# Designing a minibinder for a Legionellaceae phage envelope protein

The target is a phage envelope protein from Legionellaceae, possibly a single domain of it: MNSKIIHECTIGALEGRVSFPETVKKLIDINIERYHADLVRLEKVFYANNGETYIERLSFADCPCLTEQFDAETINAAIRSIQHNEIDYPEFLRRIIAGGCASYVVWIDGQFASYFGRKGECHIEKFPSQK

The starting minibinder: GITADEILKDIAEAAKNQGPQAARRFAKLFVWVYMGDDDDDDDDDEELIELFKNFSKEDQELQLEAFEGILDTVDKKQRKFAKKLIKALKKALQ

The two are predicted to dock like this:
Amino acid sequence: MNSKIIHECTIGALEGRVSFPETVKKLIDINIERYHADLVRLEKVFYANNGETYIERLSFADCPCLTEQFDAETINAAIRSIQHNEIDYPEFLRRIIAGGCASYVVWIDGQFASYFGRKGECHIEKFPSQK
Amino acid sequence: GITADEILKDIAEAAKNQGPQAARRFAKLFVWVYMGDDDDDDDDDEELIELFKNFSKEDQELQLEAFEGILDTVDKKQRKFAKKLIKALKKALQ
């Protein structure tokens, strides 16, 4: 049952049917504490607070090459654009990959995300205000 | 989407079924989702009191405990909002 909920969150986000707050609530419902997105492998790993893990594939069109340089301005702009509903989640992924983001982590209880480059560069974003 | 009633119900149910830590996760979610920019300085939120009065006193006590339990784990703006919720819950319990 948990893997089905996580799958629906992943697919729903890719297709624009599930919002970020809805995803976070559903993940809390099933005791997920964090998830890691690997943008080289194109997968997410969800971690429950009991140590169980769940893997989801990220599938979307026109995935760009991951660049070597970590362009924090490009990544920040993509974050602003998805927060303002100007782009969908696949386009957000394309832009941050093109900006050199190799991975990110959503820290549910800390209420922030960390974006990492190929050399350990890090950009931190708090969860956006909902009102 | 999600509603305030849904998350408040989740707080009470998580407290009953899983314990106080689970309830606090939902309380922190509520604060994040419903904290506004206005950060009103007065404590006249009759709408908040009415929202909480839709729940049983048992559920209200569990919600109160959860919001009190997150005060040390949230930032300054979130803490101010959580205290507003606590005040409204205490009034609803009267």

All structures and binding effects here, however plausible, are computed predictions rather than measurements.

1. What do serine in place of the binder's Asp10 and asparagine in place of Tyr34 do? Predicted affinity increases, and this variant becomes the parent sequence. Asp10, in the first helix, forms a salt bridge with the target's Lys25 but sits near the negatively charged target Asp29. Serine hydrogen-bonds to Lys25, presumably without that repulsion. Asn34 only grazes target Lys131, though its share of the gain is unknown.

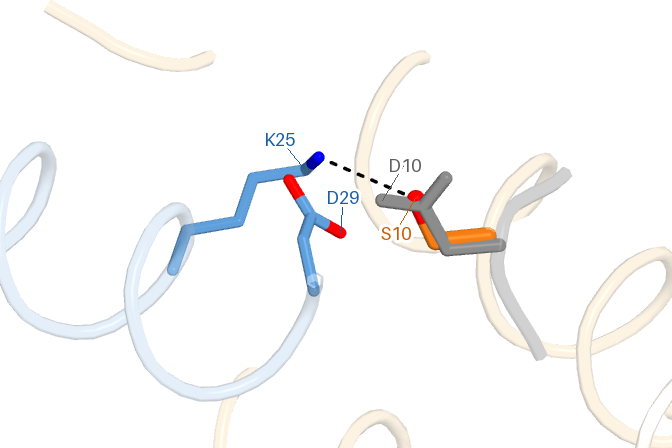
Serine in place of Asp10, with the old side chain gray, the new one orange and the target's Lys25 and Asp29 blue. Here and below, any dashes link polar atoms that lie close in one sampled model; the description keeps to bonds found in a majority of the models.

2. How about isoleucine in place of Leu29 and glutamine in place of Gly36? The modelled interaction gets weaker. Like leucine, isoleucine lies against the target's Lys25 and Ile28, while loop position 36 stays peripheral. The contacts offer no clear explanation, although isoleucine's early branching may suit the binder's second helix less well.

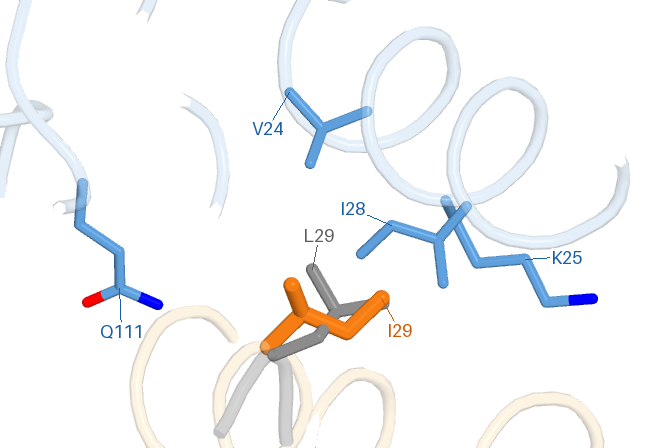
Isoleucine in place of Leu29, with target Val24, Lys25, Ile28 and Gln111.

3. And isoleucine in place of Leu29 with arginine in place of Met35? Predicted affinity decreases sharply. Ile29 trades target Lys25 for Val24, and the binder's Ile2 loses target Pro21. Arg35 makes only glancing contact, but its charge near target Lys131 could be unfavorable.

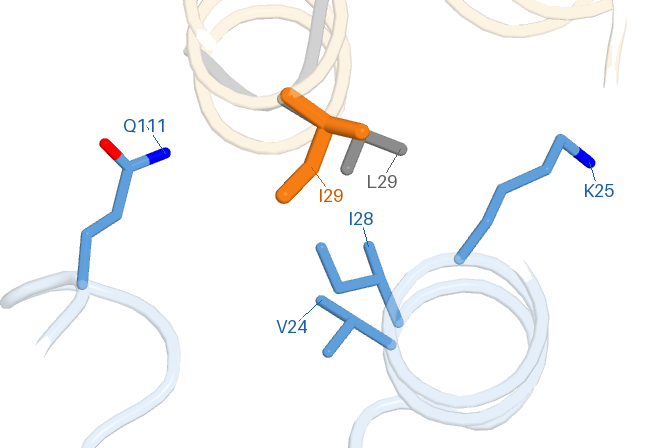
Isoleucine in place of Leu29, alongside the target's Val24, Lys25, Ile28 and Gln111.

4. What follows from arginine in place of Glu6 and leucine in place of Phe26? The pair is predicted to be strongly deleterious, and the binder docks differently. Arg6 hydrogen-bonds to the target's Asn31 and Asp29 backbone. But where Phe26 rests against target Ile28 and Asp29, leucine finds no stable contact, suggesting that the ring helps seat the second helix.

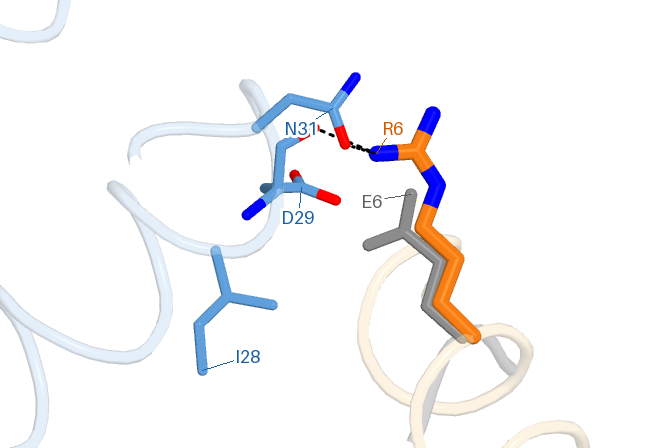
Arginine in place of Glu6, with the old binder overlaid on the new pose near target Ile28, Asp29 and Asn31.

5. Do arginine in place of Lys90 and alanine in place of Lys91 matter? They are predicted to be neutral and are not kept. Both positions lie in the binder's fifth helix and make no lasting target contact before or after.

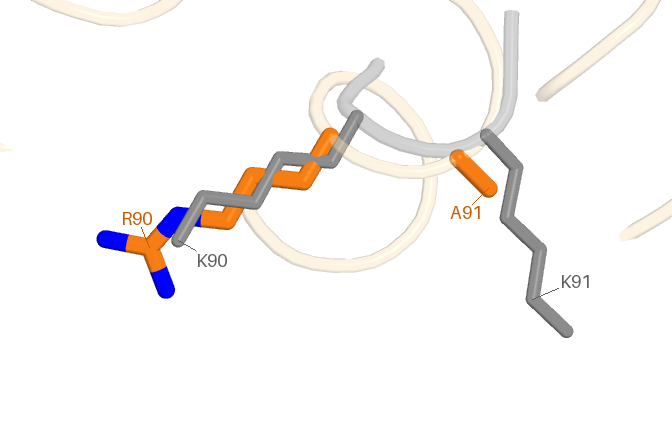
Arginine in place of Lys90 and alanine in place of Lys91, with no target residue close enough to draw.

6. What about glutamate in place of Leu29 and aspartate in place of Trp32? The modelled interaction gets much weaker, and no reliable pose emerges. In the parent sequence, Trp32 nestles among the target's Phe20, Pro21, Val24, Gln111, Phe127 and Gln130 and hydrogen-bonds to the Pro128 backbone. Leu29 covers nearby Ile28. Charged side chains are probably too costly to bury against this largely hydrophobic surface.

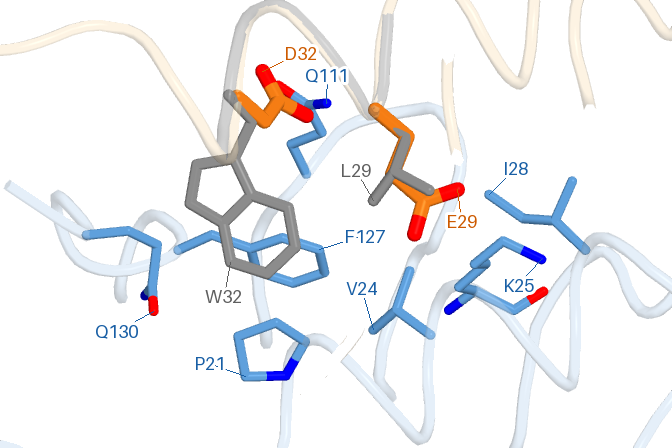
Glutamate in place of Leu29 and aspartate in place of Trp32, overlaid on the earlier pose with target Pro21, Val24, Ile28 and Phe127.

7. How does the binder respond to alanine in place of Phe26 and aspartate in place of Gln78? Predicted affinity drops steeply. Alanine hardly reaches target Ile28, and the shorter Asp78, in the fifth helix, loses glutamine's hydrogen bond to target Gln111. Trp32 also leaves Gln111. New hydrogen bonds from Ser10 and Gln18 to target Asp29 apparently cannot compensate.

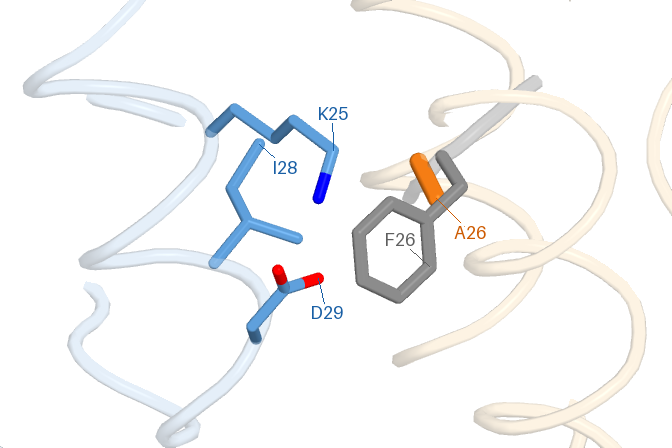
Alanine in place of Phe26, with target Lys25, Ile28 and Asp29.

8. What is the effect of serine in place of Gln18 and histidine in place of Gln78? Predicted affinity decreases. Gln18, in the first helix, hydrogen-bonds to target Asn31, and Gln78 to target Gln111. Neither replacement keeps its bond, and Trp32 again loses Gln111. Glutamine's long, flexible reach may matter at both sites.

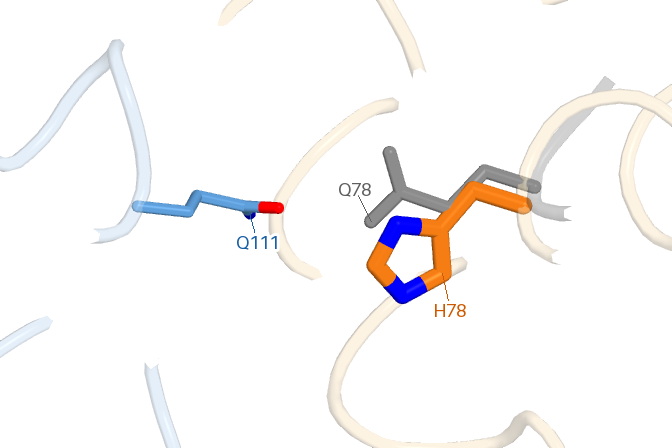
Histidine in place of Gln78, beside target Gln111.

9. How do methionine in place of Ile2 and valine in place of Gln18 fare? The modelled interaction weakens greatly. In the binder's opening loop, methionine preserves isoleucine's contacts with target Pro21, Glu22 and Lys25, although Gly1 loses its backbone hydrogen bond to Glu22. Valine's nonpolar side chain cannot bond to target Asn31, which may contribute.

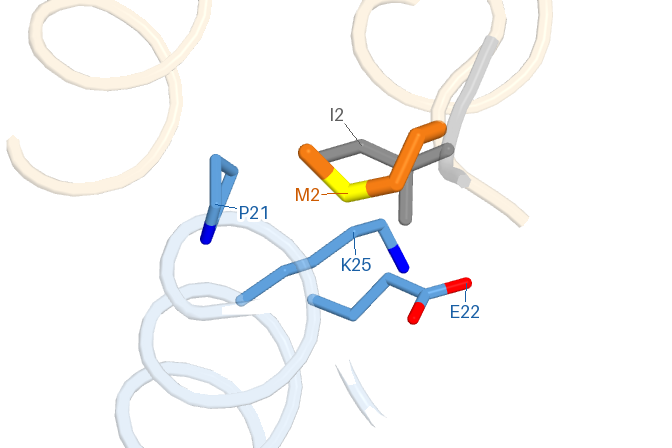
Methionine in place of Ile2, with target Pro21, Glu22 and Lys25.

10. What happens with valine in place of Ile2 and leucine in place of Glu6? Predicted affinity is essentially unchanged, so the parent sequence stays. The smaller valine gives up target Pro21, while Leu6 and Phe26 settle against target Lys25, whose long hydrocarbon stem offers nonpolar surface. The loss and gains may cancel.

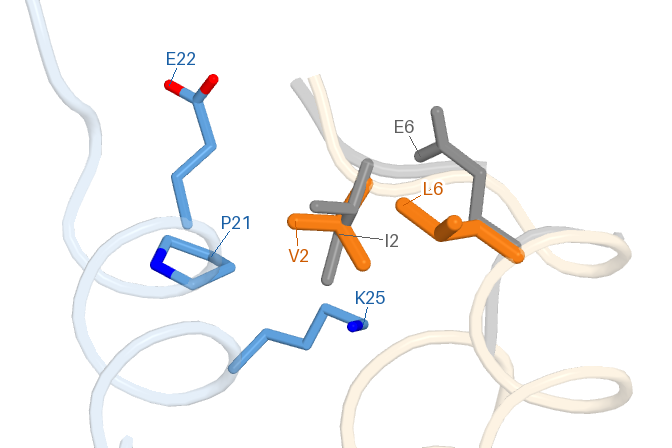
Valine in place of Ile2 and leucine in place of Glu6, with target Pro21, Glu22 and Lys25.

11. What of isoleucine in place of Leu8 and alanine in place of Met35? Together they are predicted to be deleterious. Position 8 has no stable target contact, and position 35 only brushes target Ser129 and Lys131 either way. The effect may be indirect, since Gly1 and Gln78 lose their hydrogen bonds to target Glu22 and Gln111, respectively.

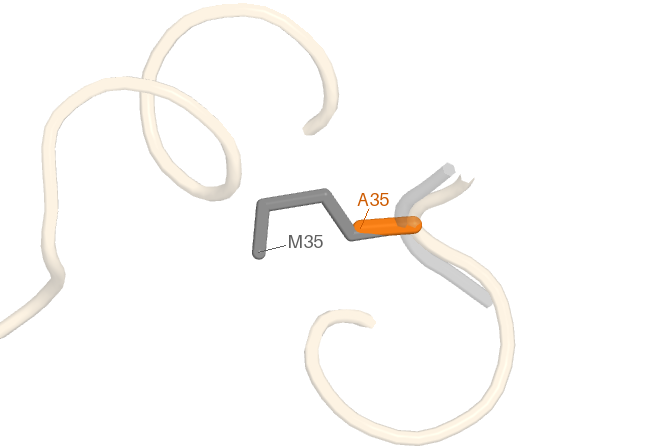
Alanine in place of Met35, with no target residue close enough to draw.

12. What comes of threonine in place of Arg25 and asparagine in place of Phe26? Predicted affinity falls a long way. Arg25 reaches from the second helix to form a salt bridge with target Asp109 and a hydrogen bond to the target's Ile32 backbone. Threonine keeps contact with Ile28 but manages only a hydrogen bond to Asp109, while Asn26 scarcely meets Ile28 and Asp29. A new salt bridge from the binder's Lys28 to Asp109 seems insufficient.

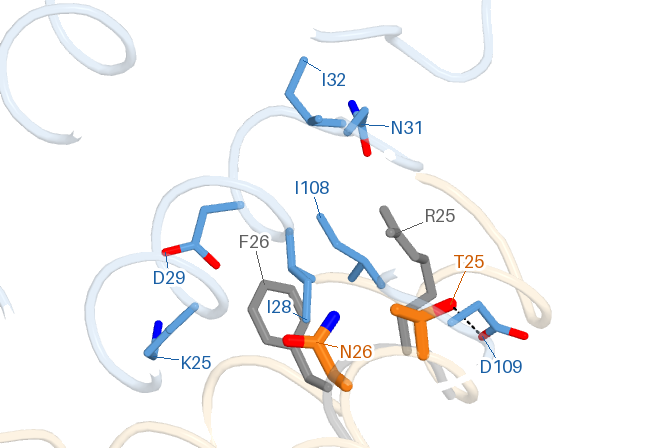
Threonine in place of Arg25 and asparagine in place of Phe26, with target Ile28, Asp29, Ile32 and Asp109.

13. How about leucine in place of Ile2 and tyrosine in place of Phe26? The modelled interaction gets stronger, making this variant the new parent sequence. Tyrosine lays its ring against target Lys25 and Ile28 and adds hydrogen bonds to both the side chain and backbone of target Asp29. Leu2 keeps target Pro21 and Lys25, but it and Gly1 lose Glu22. Tyrosine's hydroxyl is a plausible source of the gain, though neither mutation is tested alone.

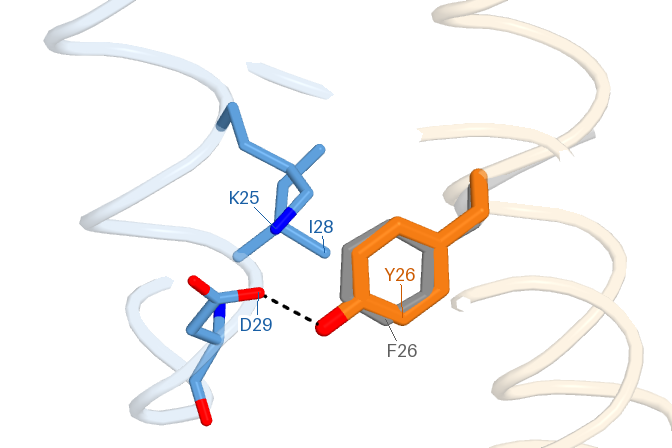
Tyrosine in place of Phe26, with target Lys25, Ile28 and Asp29.

14. What do lysine in place of Arg25 and phenylalanine in place of Trp32 do? They are predicted to be highly deleterious, conservative as they look. Lysine stays positive but loses the salt bridge to target Asp109 and the bond to the Ile32 backbone. Phenylalanine loses target Val24 and, lacking tryptophan's ring NH, cannot hydrogen-bond to the Pro128 backbone. Charge and aromaticity alone seem not to be enough.

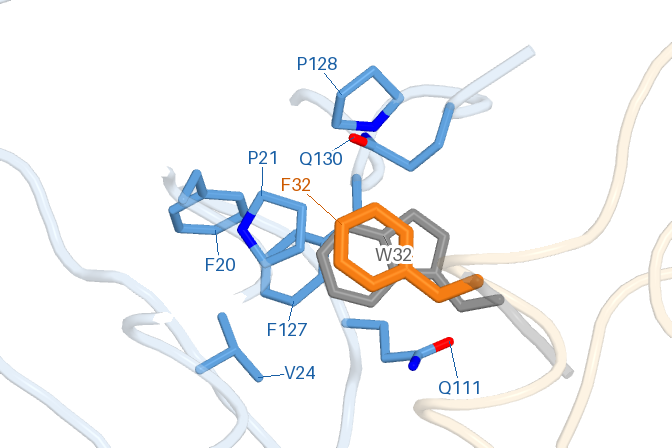
Phenylalanine in place of Trp32, with target Phe20, Pro21, Val24, Phe127 and Pro128.

15. And proline in place of Gln18 with leucine in place of Gly36? Predicted affinity decreases markedly. Both positions lose what are only faint contacts in this parent sequence, with target Asn31 and Lys131, and Tyr26 loses its bond to the target's Asp29 backbone. Proline may distort the first helix, and the loop may need glycine's flexibility.

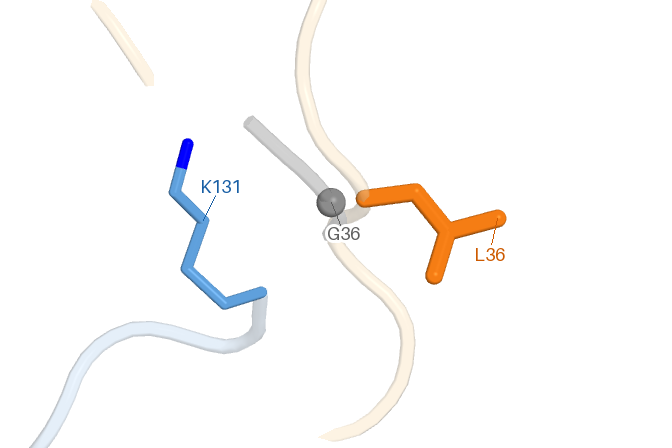
Leucine in place of Gly36, near target Lys131.

16. What changes with lysine in place of Ser10 and methionine in place of Tyr26? The modelled interaction becomes far weaker. Lys10 swaps serine's hydrogen bond with target Lys25 for a salt bridge with target Asp29, and Gly1, Ile7 and Gln18 gain contacts. Methionine still meets target Ile28 and Asp29, but losing tyrosine's ring and hydrogen bonds may outweigh those additions.

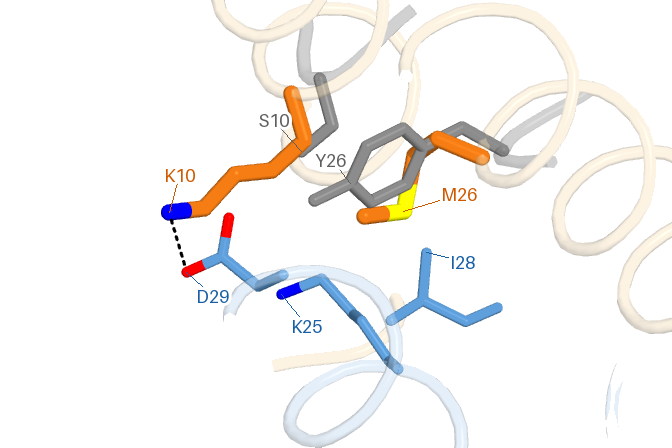
Lysine in place of Ser10 and methionine in place of Tyr26, with target Lys25, Ile28 and Asp29.

17. How do proline in place of Glu6 and glutamine in place of Tyr26 fare? Predicted affinity decreases greatly. Glutamine hydrogen-bonds to target Asp29 but no longer covers Lys25 and Ile28, suggesting that polarity cannot replace the ring. Pro6 makes no stable contact and may disturb the first helix, while Leu2 loses target Pro21.

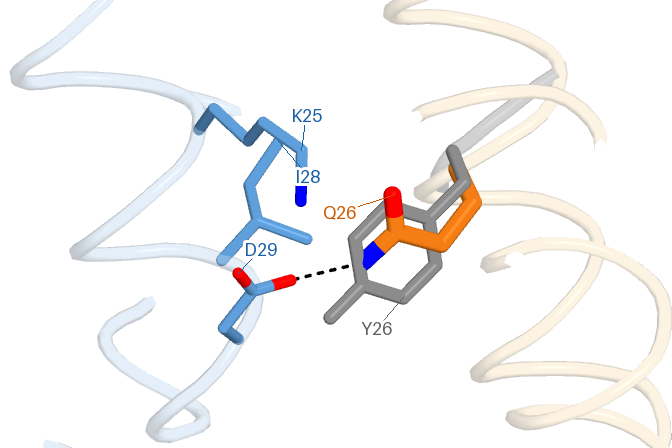
Glutamine in place of Tyr26, with target Lys25, Ile28 and Asp29.

The best design is variant 13, which carries Leu2, Ser10, Tyr26 and Asn34. Its interface is modelled with confidence, and its predicted affinity is far higher than that of the start.

Its sequence: GLTADEILKSIAEAAKNQGPQAARRYAKLFVWVNMGDDDDDDDDDEELIELFKNFSKEDQELQLEAFEGILDTVDKKQRKFAKKLIKALKKALQ

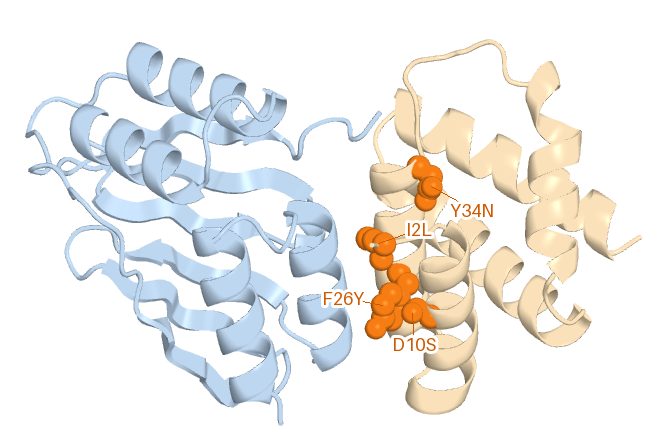
The final complex, with the target pale blue, the binder pale orange and side chains that differ from the start shown as orange spheres.

Because the mutations come in pairs, single-position preferences are inferences. The predictions favor an interface built on the binder's second helix: arginine at 25 for target Asp109, tyrosine at 26 to cover target Ile28 and bond to Asp29, leucine at 29 against target Lys25 and Ile28, and tryptophan at 32 for the hydrophobic patch around target Phe20 and Phe127. The binder's Lys28, never varied, adds hydrogen bonds to target Asp109 and Gln111.

Around that core, the predictions favor an aliphatic residue at binder position 2, a small uncharged polar one at 10, glutamine at 18 and 78, and keeping Met35 and Gly36. They weigh against acidic residues on the hydrophobic patch, proline in the first helix, losing the ring at 26, and even close substitutes at 25, 29 and 32.